Interviewer: The target is a UPF0033 domain-containing protein from unclassified Candidatus Bathyarchaeota, possibly a single domain of it: MGDTQSKENVLDVRGTICPYPQLKTKVVLDKLGPGENLKILLDDRESANNIRIVIDQLGDTILETTDEDEEITMLIQKSKRDFKSSLKMKLSE

The starting binder is an antibody Fv: VH: EVQLVESGGGLVQPKGSLKLSCATSGFTFSEYTMHWVRQAPGKDLEWVARIRKESVNYATYYAASVKDRITISRDDSQSMLYLEMNSLRSEDTAMYYCVRDLGTKKKSDKMFWGQGTTLTVSS VL: EIQMTQTTSSLSASLGDRVTISCRASQDIAKYVNWYQQQPDGAVKLLIYYADKLQSGVPSRFSGSGSGTDYSLTITNLEQEDIATYFCQQYFSRARTFGGGTKLEIK

Structure prediction before any mutation:
Amino acid sequence: MGDTQSKENVLDVRGTICPYPQLKTKVVLDKLGPGENLKILLDDRESANNIRIVIDQLGDTILETTDEDEEITMLIQKSKRDFKSSLKMKLSE
Amino acid sequence: EVQLVESGGGLVQPKGSLKLSCATSGFTFSEYTMHWVRQAPGKDLEWVARIRKESVNYATYYAASVKDRITISRDDSQSMLYLEMNSLRSEDTAMYYCVRDLGTKKKSDKMFWGQGTTLTVSS
Amino acid sequence: EIQMTQTTSSLSASLGDRVTISCRASQDIAKYVNWYQQQPDGAVKLLIYYADKLQSGVPSRFSGSGSGTDYSLTITNLEQEDIATYFCQQYFSRARTFGGGTKLEIK
Repeated sequence: MGDTQSKENVLDVRGTICPYPQLKTKVVLDKLGPGENLKILLDDRESANNIRIVIDQLGDTILETTDEDEEITMLIQKSKRDFKSSLKMKLSE
Repeated sequence: EVQLVESGGGLVQPKGSLKLSCATSGFTFSEYTMHWVRQAPGKDLEWVARIRKESVNYATYYAASVKDRITISRDDSQSMLYLEMNSLRSEDTAMYYCVRDLGTKKKSDKMFWGQGTTLTVSS
Repeated sequence: EIQMTQTTSSLSASLGDRVTISCRASQDIAKYVNWYQQQPDGAVKLLIYYADKLQSGVPSRFSGSGSGTDYSLTITNLEQEDIATYFCQQYFSRARTFGGGTKLEIK
């Protein structure tokens, strides 16, 4: 795992349709460790927007989004702190 | 100066075929997604088709109303956009516009519309 | 396909006025909305892209706003050259669709 494995994981969901892109993104992010990056390749704006909603709900960070004529790349960083886990701990007291 | 000049319109009979052309100049044609948009007399603008760049294998998309009867194509070496229409119907009577979409975020990048060419399908 | 609705088909205003033209999408289109001006002679140009971004060379008296399903175009300090029909268009889906247009007339 050389420098190309600096925790840049790639998910290619081009050519797929709703709800596959956002569901697959959640599955892959759940397997990543805190602070790890995920690069997502997309070819339509609806899928990109649905993924943005999922990332916001999870509390992860969108580092960059590029859109060159619907050649879309999203770079996501898994949160170093799990906001939902922190909230669950508070509520369970 | 960016120019988009449509041609090939005219009077055709129902079930006929026609190929519209758009001659372009003043920009690097191969860098842009191109569209055809039409407007029947007294009606709304209607998007017809678009064709993307070589980097995405010239992917094409069509309005449902024209799918299977219309083919958009381009010739990057001649800076030409085409719209081939078959099985023409009266509802295809319209002004047809060639449109250059916004490009990448280059300085002064703009969308351009041609002046249009009129297709009339006789009764 | 996503439907775009402009409920006002025509609108009359005086020179110097501020006018607002509305457009509603049949679903959330995440600000992927263009606004176009069509002159009486048929010439069309883009005014606003991505709901609120002004195309280069368009006067700043034009502005756009909105999110979700509801979008609007505002023209301030209305001028004679603004006599035109204004169309919204979504480009969120692969199949682009236009609104029905709003014809602006000067009293």

What is the site like?

Designer: Mostly acidic. D43, D44, D69 and E70 lie in loops, D67, E68 and E71 in strands, and R45, E46 and N49 in a helical region. Those are target residues; the binder's carry H: or L: and are numbered sequentially along each chain. All structures and binding effects here are computed, not measured.

Interviewer: The first trial is L:R94G, in CDR-L3. Is it a better binder than the starting design?

Designer: No, it is predicted to be poorer. The arginine forms a salt bridge with D43 and rests against D44, whereas glycine makes no lasting contact. Losing a positive charge beside these acids probably explains the drop.

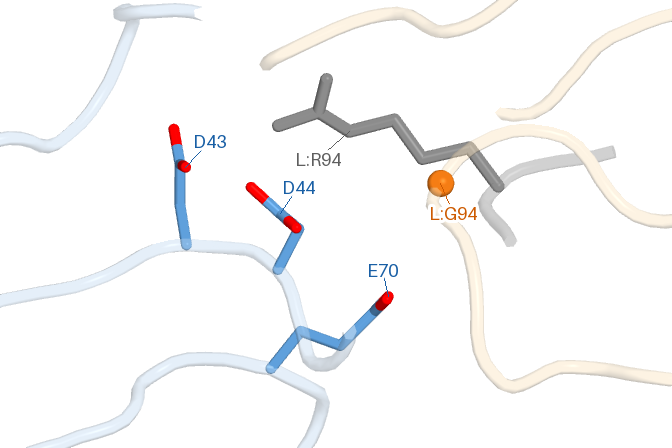
L:R94G near D43, D44 and E70, with the old side chain gray, the new one orange and target residues blue. Here and below, any dashes link polar atoms that lie close in one sampled model; the description keeps to bonds found in a majority of the models.

Interviewer: Claim: H:T33V, in CDR-H1, binds about as well as the running best. True or false?

Designer: True, in the prediction. Valine lacks the hydroxyl that hydrogen-bonds to D69 and only grazes that residue. H:V56 also leaves E71, but H:K53 gains a salt bridge with D69, which may compensate.

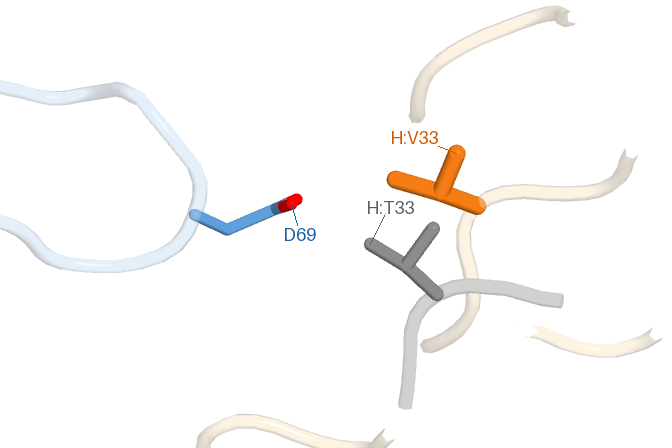
H:T33V beside target D69.

Interviewer: What happens to binding with H:R52L, in CDR-H2?

Designer: Predicted binding is roughly unchanged. Arginine hydrogen-bonds to the D69 backbone and lies against E70. Leucine simply leans on D69, while H:T104 picks up contact with E68. The new packing may offset the lost bond.

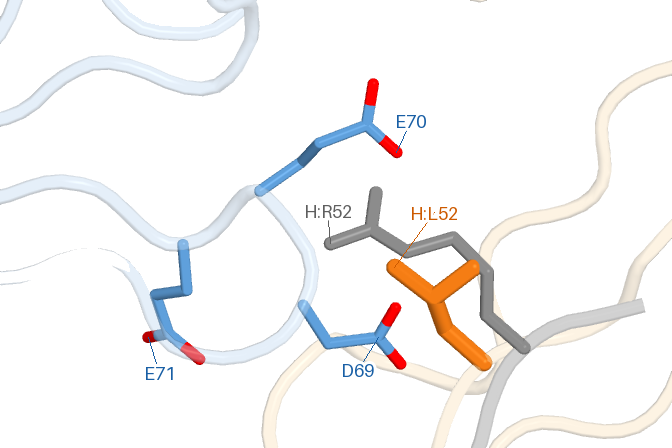
H:R52L with target D69, E70 and E71.

Interviewer: How does L:Y32Q, in CDR-L1, stack up against the running best?

Designer: Behind it, by prediction. Both side chains sit against R45, so the contacts alone don't explain the loss.

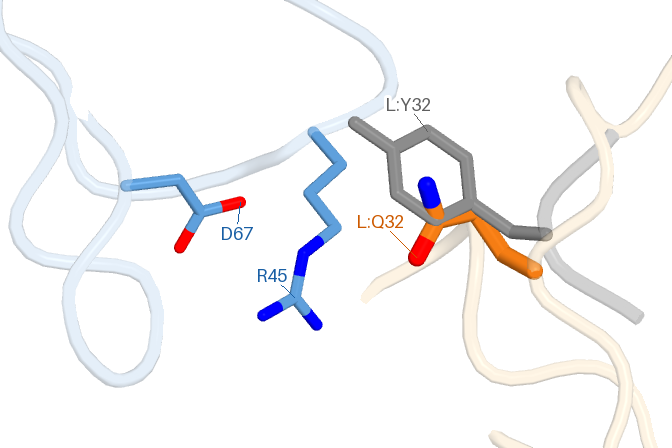
L:Y32Q with target R45 and D67.

Interviewer: Does L:Y91F, in CDR-L3, bring about stronger binding?

Designer: No, its modelled binding matches the running best. Phenylalanine keeps the ring against R45, and its backbone adds a hydrogen bond to that residue. The tyrosine hydroxyl appears dispensable.

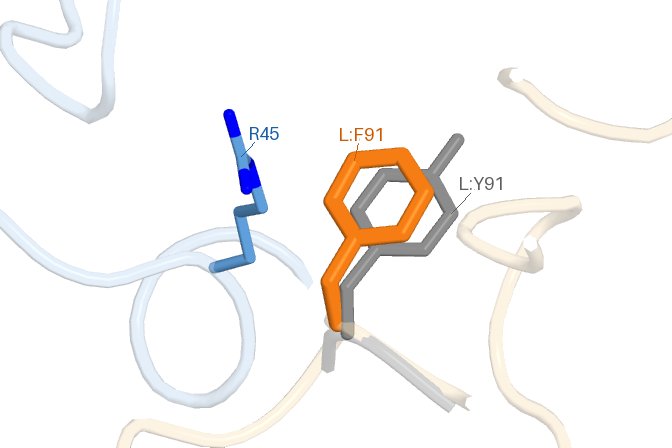
L:Y91F beside target R45.

Interviewer: Is L:Y32K/L:Y91I a better binder than the running best?

Designer: No, they are predicted to be on par. Lysine still lies against R45, despite their like charges. Isoleucine gives up the tyrosine's packing, but its backbone and that of L:F92 gain hydrogen bonds to R45. These may balance the costs, and they caution against assuming that either position must be aromatic.

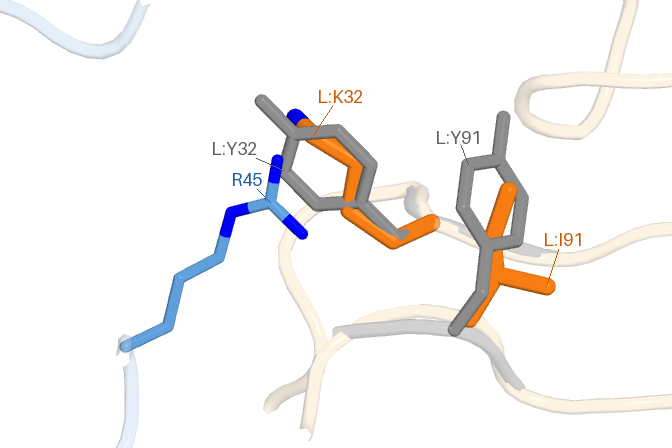
L:Y32K/L:Y91I around target R45, with the old binder superimposed on the new pose.

Interviewer: Claim: H:K53H, in CDR-H2, and the running best bind about equally. True or false?

Designer: True, as modelled. Lysine only brushes D69 and E71, and histidine brushes D69, so there seems to be little to lose in this pose.

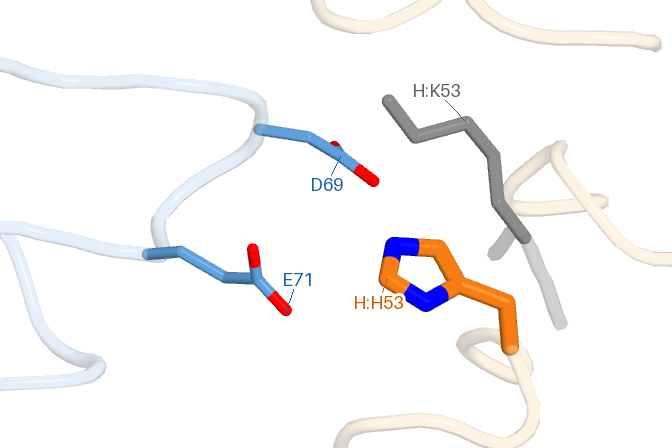
H:K53H with target D69 and E71.

Interviewer: What happens if we go with L:R94Q?

Designer: Predicted binding weakens. Glutamine is long and polar but neutral, and it holds neither D43 nor D44. H:K53 gains a salt bridge with E71, while H:V56 loses its contact there. Taken with the glycine result, this suggests that arginine's charge and reach matter.

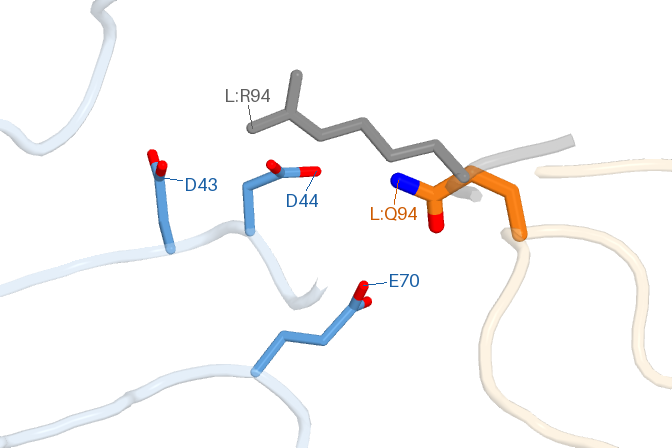
L:R94Q with target D43, D44 and E70.

Interviewer: How does L:Y32F/L:R94G compare with the running best?

Designer: It falls behind in the prediction. Phenylalanine keeps the R45 contact and adds D67, but glycine gives up D43 and D44 and hardly reaches E70. L:R94G is unfavorable alone, so it is the likely cause, and the phenylalanine does not rescue it.

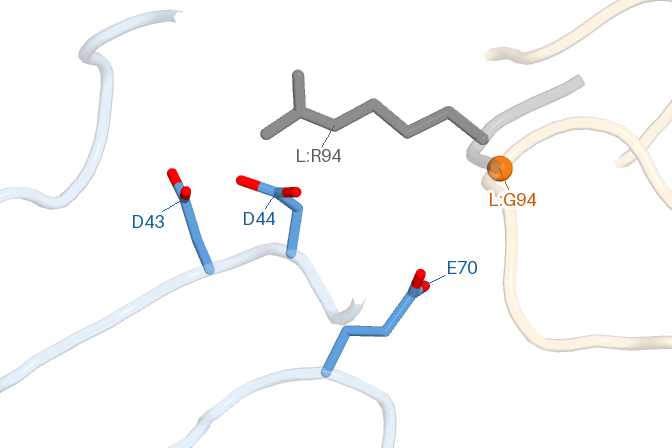
L:R94G with target D43, D44 and E70.

Interviewer: Does L:A30L/L:F92E, in CDR-L1 and CDR-L3, strengthen binding?

Designer: No, it is predicted to be far weaker. The variant has no reliable pose, so its contacts can't be read. Beforehand, L:A30 has no stable contact, while L:F92 spans R45, E46 and N49. Replacing that ring with an acid near E46 is a plausible cause, but neither edit is tried alone.

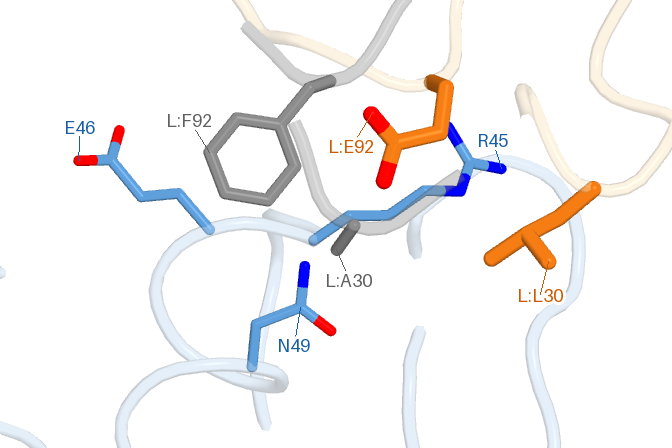
L:A30L/L:F92E with target R45, E46 and N49.

Interviewer: Is L:Y91W a better binder than the running best?

Designer: No, the prediction makes it poorer. Tryptophan packs against R45 and adds a backbone hydrogen bond, just as phenylalanine does, so the contacts don't account for the difference. Its larger ring may fit less comfortably.

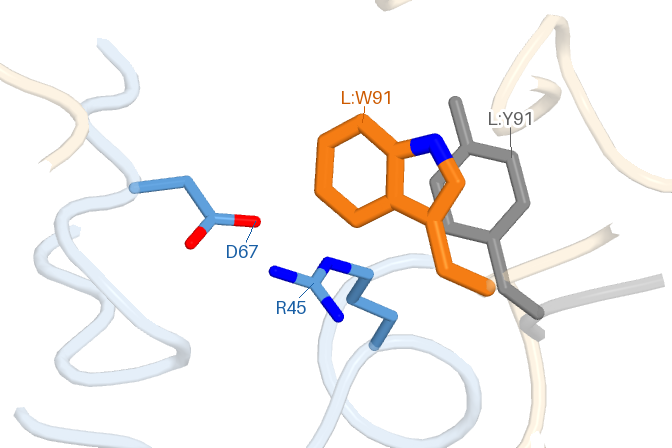
L:Y91W with target R45 and D67.

Interviewer: Claim: H:R52H/H:S55K, both in CDR-H2, binds about as well as the running best. True or false?

Designer: True, computationally. Histidine rests on D69, giving up arginine's backbone bond there and its contact with E70. Lysine trades serine's hydrogen bond to E71 for a salt bridge with E68, and H:K53 settles against D69. With so many acids nearby, this loop seems able to swap partners.

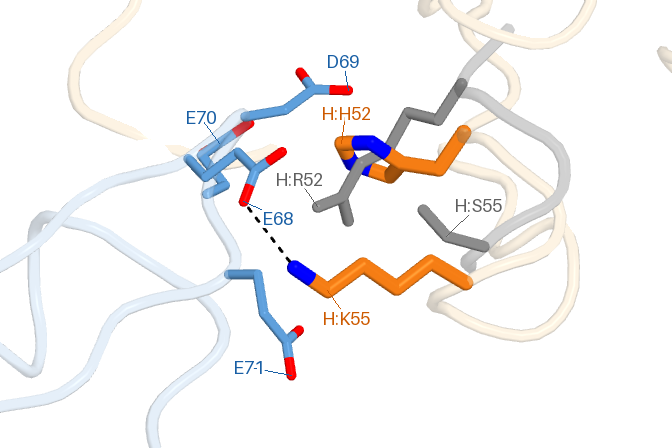
H:R52H/H:S55K with target E68, D69, E70 and E71.

Interviewer: What happens to binding with H:E54K/L:A30V, in CDR-H2 and CDR-L1?

Designer: It is predicted to improve, and this becomes the running best. H:54 makes no steady contact as either residue, and valine just skims N49, where alanine had no lasting contact. Elsewhere, H:K53 gains a salt bridge with E71 and H:T104 meets E68. Turning a negative charge positive may suit this acidic surface even at a distance, but the credit belongs to the pair.

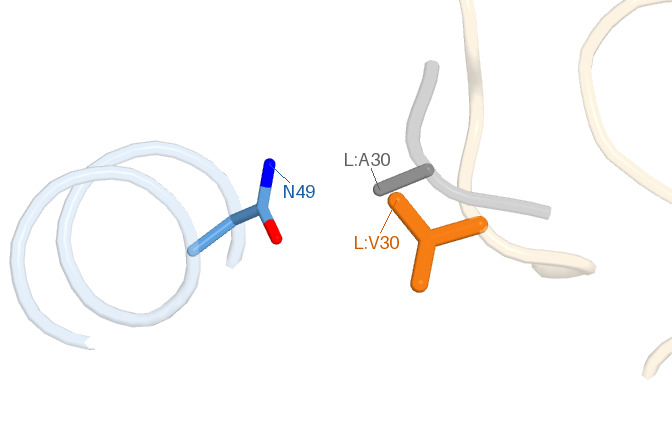
L:A30V beside target N49.

Interviewer: How does adding H:G103S, in CDR-H3, stack up against that running best?

Designer: Ahead of it in predicted binding, so it is carried forward too. Glycine has no stable contact, whereas serine hydrogen-bonds to D69. So do the H:T104 side chain and the backbones of H:T104 and H:K105. H:T33 loses its bond to D69, but the like-charged H:D101 is no longer close to that acid. Serine probably helps arrange the loop's donors around the carboxylate.

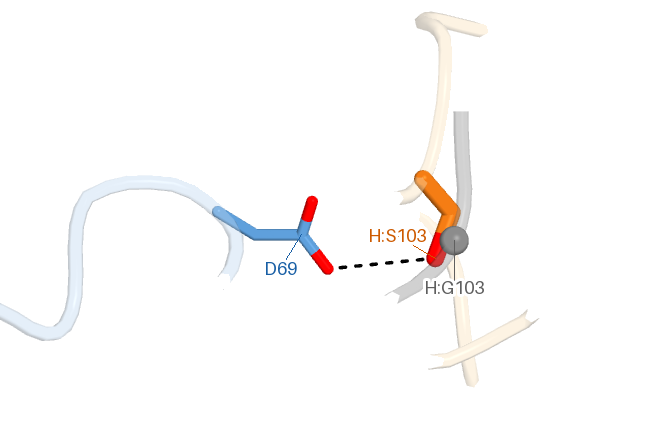
H:G103S beside target D69.

Interviewer: Does H:L102D/L:R96Y, in CDR-H3 and CDR-L3, bring about stronger binding?

Designer: No, modelled binding weakens, so the running best stands. Leucine's faint contact with D69 disappears with aspartate. Tyrosine only grazes R45, removing arginine's like-charge pairing there but also its salt bridge with E70. H:R52 lets go of E70 and H:S103 of D69. H:T33 regains its bond to D69 and L:V30 packs against N49, but H:D101 is again close to D69. Both edits make the binder more negative, which probably hurts, though their effects can't be separated.

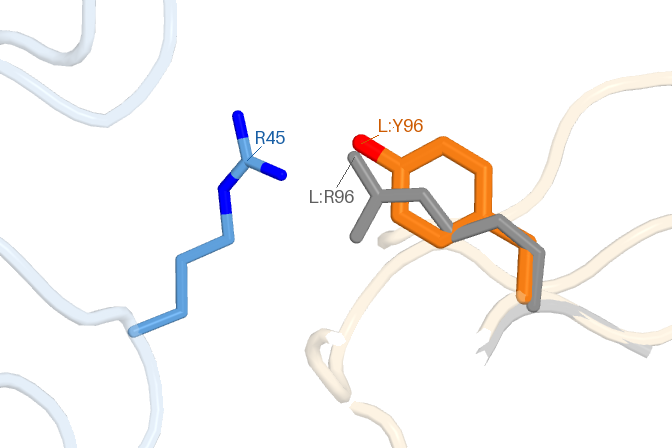
L:R96Y beside target R45, with the old binder superimposed on the new pose.

Interviewer: Which design is best overall?

Designer: The one carrying H:E54K/H:G103S/L:A30V. It is predicted to bind far better than the start, and its interface is modelled with confidence.

Its sequence is: VH: EVQLVESGGGLVQPKGSLKLSCATSGFTFSEYTMHWVRQAPGKDLEWVARIRKKSVNYATYYAASVKDRITISRDDSQSMLYLEMNSLRSEDTAMYYCVRDLSTKKKSDKMFWGQGTTLTVSS VL: EIQMTQTTSSLSASLGDRVTISCRASQDIVKYVNWYQQQPDGAVKLLIYYADKLQSGVPSRFSGSGSGTDYSLTITNLEQEDIATYFCQQYFSRARTFGGGTKLEIK

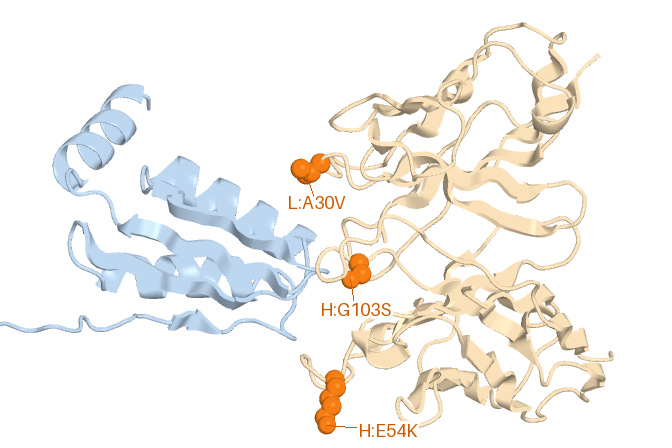
The final complex, with the target pale blue, the binder pale orange and side chains that differ from the start as orange spheres.

Interviewer: So what does this target want from a binder?

Designer: The predictions favor positive charges facing its acids: L:R94 at D43 and D44, H:R50 and L:R96 at E70, and H:K53 at E71. Of these, L:R94 has the clearest support from single edits. They also favor hydrogen-bond donors around D69, supplied by H:S103, H:T104 and the H:K105 backbone.

At the helix, they favor keeping L:F92 across R45, E46 and N49, with L:Y32 and L:Y91 against R45, although L:91 takes phenylalanine equally well. H:33 and CDR-H2 tolerate several substitutions.

They disfavor glycine or glutamine at L:94, glutamine at L:32 and tryptophan at L:91. New acids facing this site also look unwise, though that evidence comes only from paired edits.